# Fitting a minibinder to a SWIM-type domain-containing protein

How do you cover a greasy surface that has charges scattered across it? That is the problem posed by our target, a SWIM-type domain-containing protein. Its helices and loops present leucine, isoleucine and phenylalanine among charged side chains and exposed backbone. Burying hydrocarbon generally pays, but a polar group that loses its water needs another partner.

Here is the target: MEKSFVPQLAFDLLRQAEQHYNESGTFEDKDLEVLHSCFGEPFLLAAELLDKCRIIDYKLDGGLRNVYKIVSSKEQYTILDNINFCNCNVFRLQVLESRKAITCKHVLAVKLGIITGKVRLETVTGSQLVDFLNEQLNVLEASND

And here is our starting minibinder, 63 residues long: SPPEEVYEAFKEALEKGISLRKLLKKFLKMAKANGDLAEVYIIAFIVYLRAKQGFIDEFFLRQ

Every structure and change in binding that follows is computed rather than measured. Each design is made from, and compared with, the best one so far, which I call the parent.

## Helix 3 and its neighbors

We begin with I46->M and K52->A, both on binder helix 3. I46 rests against target L80 and I83, while K52 only grazes target E141. Modeling suggests that, with these mutations, the binder loses affinity. No reliable pose emerges, so contacts cannot tell us why, or which mutation is responsible.

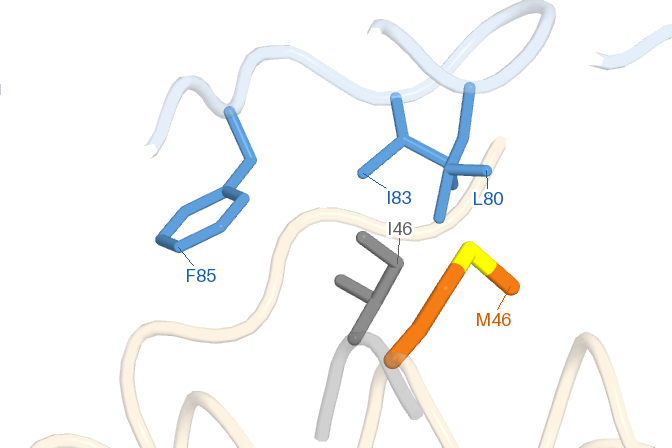
I46->M beside target L80, I83 and F85, with the old side chain gray, the new one orange and target residues blue. Only one of the repeated predictions is pictured each time, with dashes for its possible hydrogen bonds; the text goes by what most predictions agree on, which may be fewer bonds.

Next come R21->A and Q53->I. R21, on helix 2, lies against target L137 and forms a salt bridge with E141; Q53, on helix 3, touches target F85. This variant shows poorer predicted binding. Its placement is uncertain, and although losing the salt bridge is a plausible cost, either mutation could be to blame.

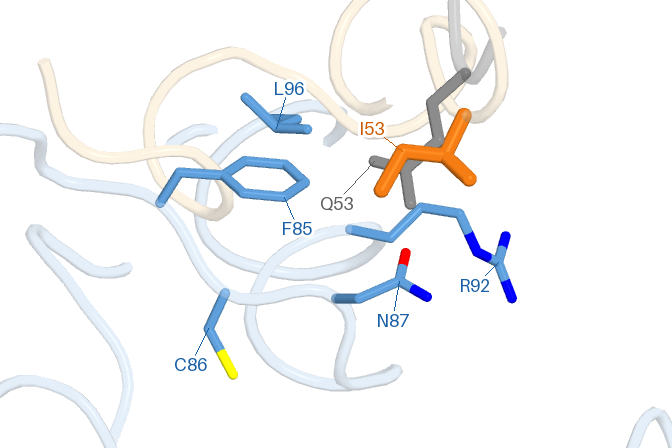
Q53->I, laid onto the parent's pose, near target F85, R92 and L96.

Now take Y48->V, on helix 3. The tyrosine leans on target L137 and hydrogen-bonds to E141. For binding to the target, this mutation is predicted to be very harmful. There is no dependable pose to inspect, but valine lacks both the ring's reach and the hydroxyl, so it probably gives up both interactions.

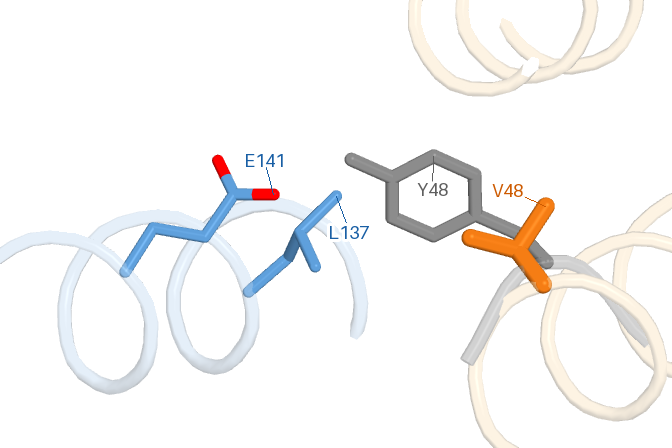
Y48->V, laid onto the parent's pose, with target L137 and E141.

Still working from the starting design, we pair I46->E with F55->R. I46 sits against target L80 and I83, and F55, on helix 4, against target L96. The bottom line is greatly improved predicted binding, and this becomes the parent.

E46 forms a salt bridge with target R65 and still touches I83. R55 keeps the contact with target L96 and hydrogen-bonds to the backbone of I83 and N84. The pose also shifts, bringing binder L49 and R50 onto target I83 while helix 2 loses some packing. Supplying polar partners to the target's loops probably helps, though we cannot divide the credit.

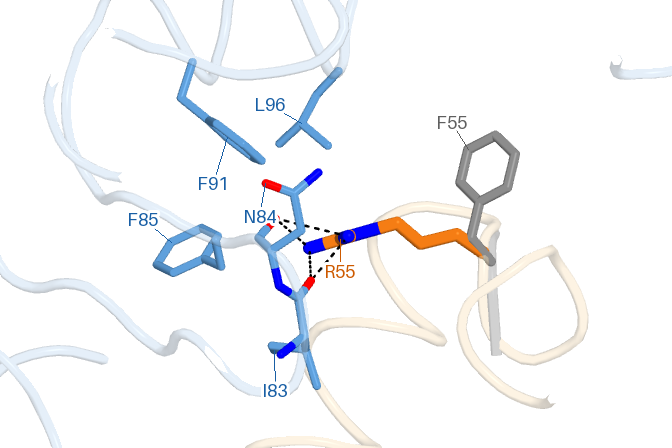
F55->R, with the old binder laid onto the new pose, among target I83, N84 and L96.

## Along the target helix

This design combines K32->R, on helix 2, with I42->L, on helix 3. In the parent, K32 scarcely reaches target D131, and I42 nestles against target R65, L129 and L133. Relative to the parent, the pair seems to favor complex formation in the model, and we carry both forward.

R32 now makes a salt bridge with target D131, and L42 adds target V67 to its neighbors. Arginine's reach and leucine's different branching could each contribute.

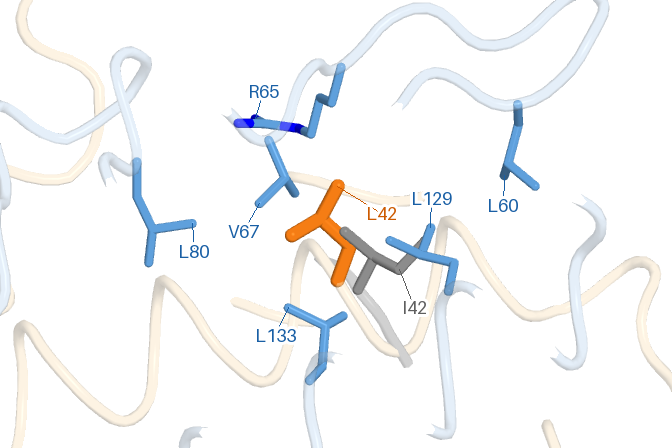
I42->L among target R65, V67, L129 and L133.

## The target's loops and the binder's tail

Consider L49->I with R55->E. L49, on helix 3, covers target I83 and F85. In this parent, R55 hydrogen-bonds to the backbone of target V95 and lies near the like-charged R99. Should these mutations be made, recognition of the target is expected to deteriorate sharply.

I49 retains only target F85, E55 finds no steady partner, and binder R62 loses its backbone hydrogen bonds. An acid near target R99 might sound attractive, but a carboxylate cannot donate to a backbone carbonyl, which may explain part of the loss.

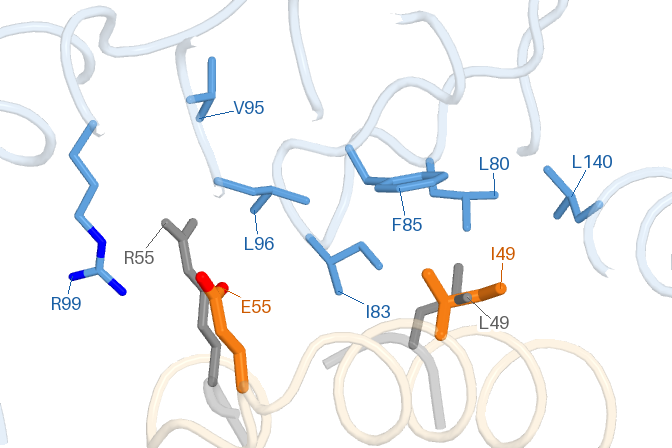
L49->I and R55->E with target I83, F85, V95 and R99.

Now we try I43->Y with R62->I. I43, on helix 3, contacts target R65. R62, in the binder's tail, hydrogen-bonds through its backbone to target Q8 and R15, and lies against R15 despite their shared charge. Modeling suggests that the binder loses a great deal of affinity.

Y43 hardly meets target R65, and I62 merely brushes target Q8 and N82, with those backbone bonds gone. A displaced tail, an awkwardly large ring, or both could be responsible.

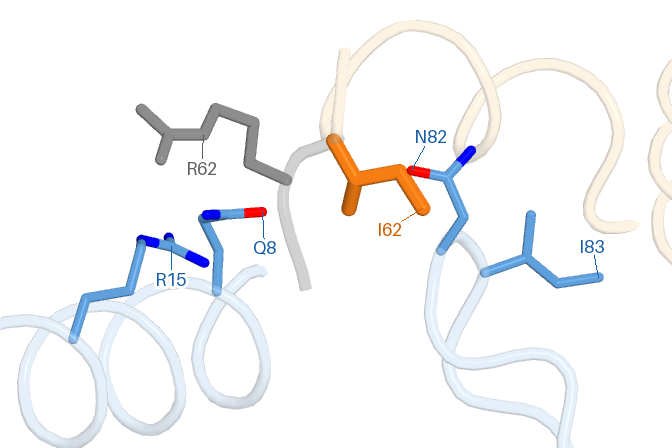
R62->I near target Q8, R15 and N82.

What about R32->K with E39->F? R32 holds the salt bridge to target D131. E39, early in helix 3, fits against target G63 and L64 and hydrogen-bonds to the backbone of L64 and R65. The variant shows poorer computed binding.

K32 loses the salt bridge, and F39 rests on target R65 without any hydrogen bond. Each mutation removes a polar attachment, so either might account for the decline.

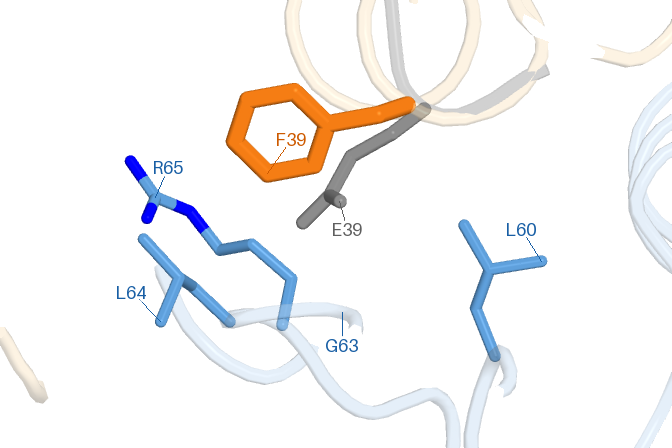
E39->F beside target L60, G63, L64 and R65.

## The central face of helix 3

Here is a single mutation, R50->L. The arginine touches target I83 and hydrogen-bonds to its backbone. For binding, the change is predicted to be beneficial, and this design becomes the parent.

L50 stays against target I83, whose backbone now bonds to binder R55, and binder Q53 regains target F85. My reading is that leucine covers this hydrophobic spot without the cost of partly burying a charge, while R55 takes over the polar job.

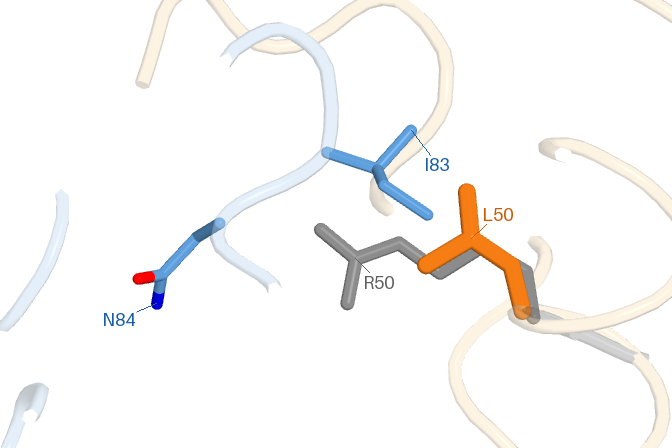
R50->L next to target I83 and N84.

One position back, we make L49->F. The leucine currently contacts target I83, F85 and L140. The bottom line here is that predicted binding is about the same, so we keep leucine. The ring reaches target L137 and E141 and retains F85 and L140, but lets go of I83. That looks like an even trade.

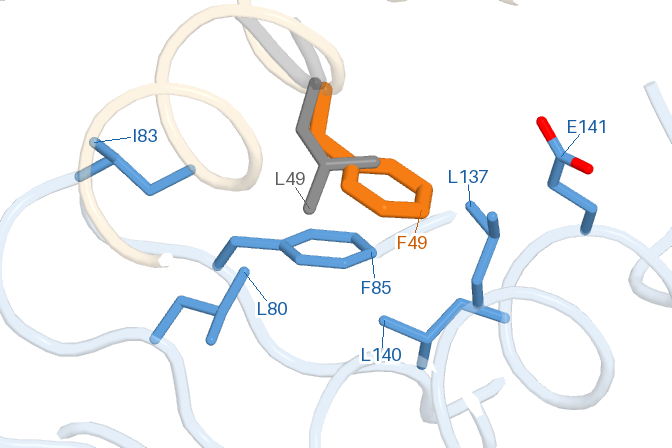
L49->F among target I83, F85, L137, L140 and E141.

Next is E46->W. The glutamate pairs with target R65, hydrogen-bonds to N82 and touches I83. Relative to the parent, tryptophan seems to disfavor the modeled complex. It spreads across target R65, L80, N82 and I83, but makes neither the salt bridge nor the hydrogen bond. Because this mutation stands alone, it suggests that polar complementarity is worth more here than bulk.

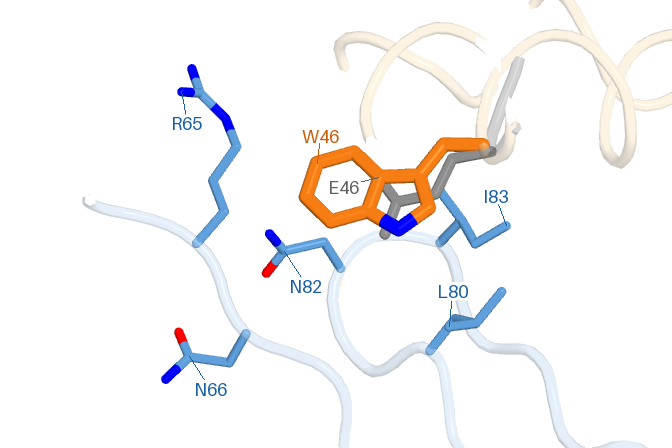
E46->W with target R65, L80, N82 and I83.

Then comes L42->Q, replacing a leucine surrounded by target R65, V67, L129 and L133. Should we make it, recognition is predicted to continue essentially unaltered, and the parent stays. Glutamine keeps target L133 and hydrogen-bonds to the backbone of N66, which may compensate for the packing it gives up.

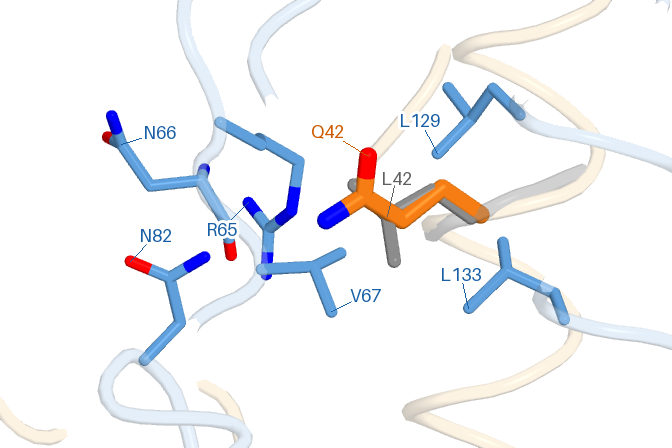
L42->Q near target N66, V67, L129 and L133.

We stay here for Y41->I with L42->I. Y41 lies across target V130 and L133, and L42 has the neighbors just described. Modeling suggests that affinity falls.

I41 holds only target L133, while I42 loses that residue and keeps its others. Thinner coverage of the target helix is a likely cause, although neither mutation is tested separately.

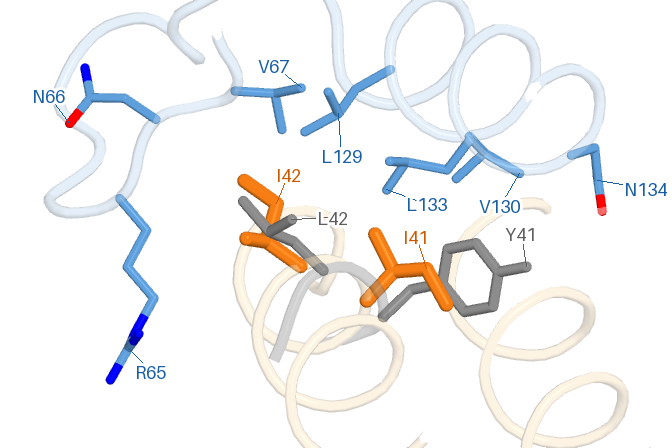
Y41->I and L42->I against target V67, L129, V130 and L133.

## From the end of helix 3 to the tail

Now L49->I returns, this time with L61->K. L49 contacts target I83, F85 and L140, whereas binder L61, in the tail, only skims target Q8 and N82. The variant shows roughly unchanged predicted binding, and we keep the parent.

I49 still covers target I83 and F85, and K61 remains peripheral. This tolerance points to R55->E as the likelier source of the large loss when it accompanied L49->I, though the parent has changed since.

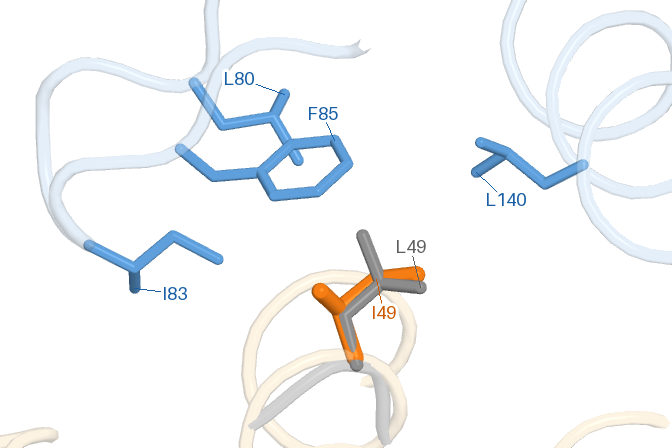
L49->I beside target I83, F85 and L140.

We also revisit Q53->I, now alone. The glutamine lies against target F85 and L96. For binding, the mutation is computed to be harmful. Isoleucine touches the same residues, so its own contacts do not explain the result. Elsewhere, binder L42, L49 and F59 lose target L129, I83 and R65, respectively, perhaps because the binder sits a little differently.

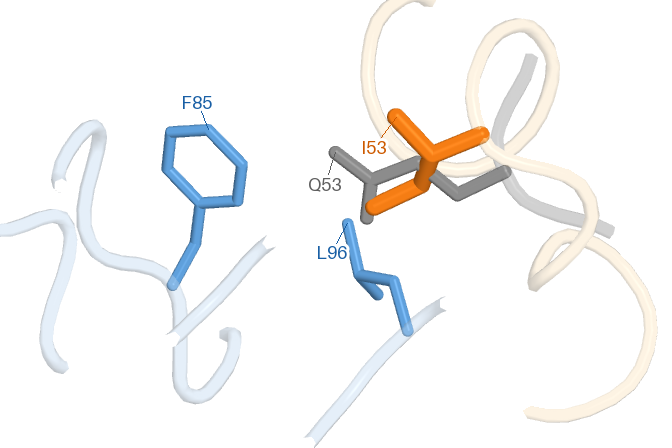
Q53->I with target F85 and L96.

On helix 4, take R55->H. In this parent, the arginine hydrogen-bonds to the backbone of target I83 and N84 and leans on L96. The bottom line is poorer predicted binding.

Histidine bonds to target R99 instead, and binder E58 gains a salt bridge to that same residue. These additions apparently fail to replace arginine's long reach to the loop backbone.

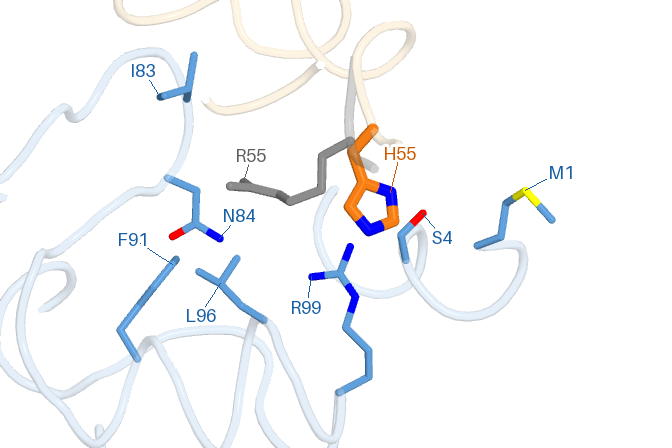
R55->H among target I83, N84, L96 and R99.

Now pair L50->M with R55->N. L50 covers target I83, while R55 has those same backbone bonds and its contact with target L96. Relative to the parent, the pair seems to disfavor complex formation in the prediction.

M50 remains on target I83, but N55 makes only glancing contact with target R99. The missing backbone bonds are the likelier cause, as with histidine, though methionine may contribute.

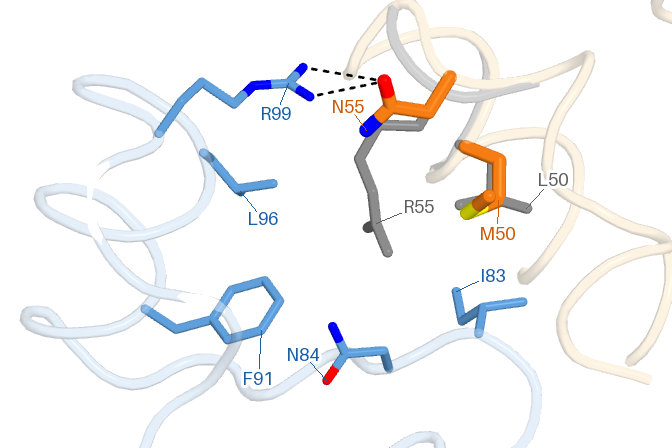
L50->M and R55->N near target I83, N84, L96 and R99.

## The whole interface

The best design of the series is the parent established by R50->L. It carries K32->R, I42->L, I46->E, R50->L and F55->R, has a confidently modeled interface, and is predicted to bind far better than the start.

Its sequence is: SPPEEVYEAFKEALEKGISLRKLLKKFLKMARANGDLAEVYLIAFEVYLLAKQGRIDEFFLRQ

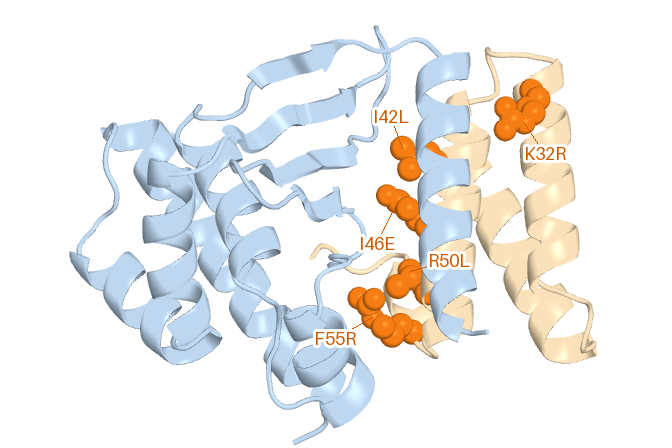
The whole final complex, with the target pale blue, the binder pale orange and the side chains that differ from the start as orange spheres.

So what does this target want? The predictions favor a largely hydrophobic helix 3, with polar groups placed where the target can answer them. Single mutations make the clearest case: tyrosine at binder position 48 for target L137 and E141, glutamate at 46 for target R65 and N82, leucine at 50 over target I83, glutamine at 53 beside target F85 and L96, and arginine at 55 for the backbone of target I83 and N84.

Paired mutations give more tentative support to binder R21 and R32 for salt bridges, E39 for the target's loop backbone, Y41 and I43 for packing, and R62 in the tail. Binder F45 also covers target L80, L133 and L137, but is never varied. There is some latitude at binder position 42, which accepts leucine or glutamine, and at 49, which accepts leucine, phenylalanine or apparently isoleucine.

The predictions disfavor shrinking binder Y48 to valine, putting isoleucine at 53, or placing a shorter or acidic side chain at 55. They also caution against trading the well-paired glutamate at 46, and perhaps the one at 39, for aromatic bulk.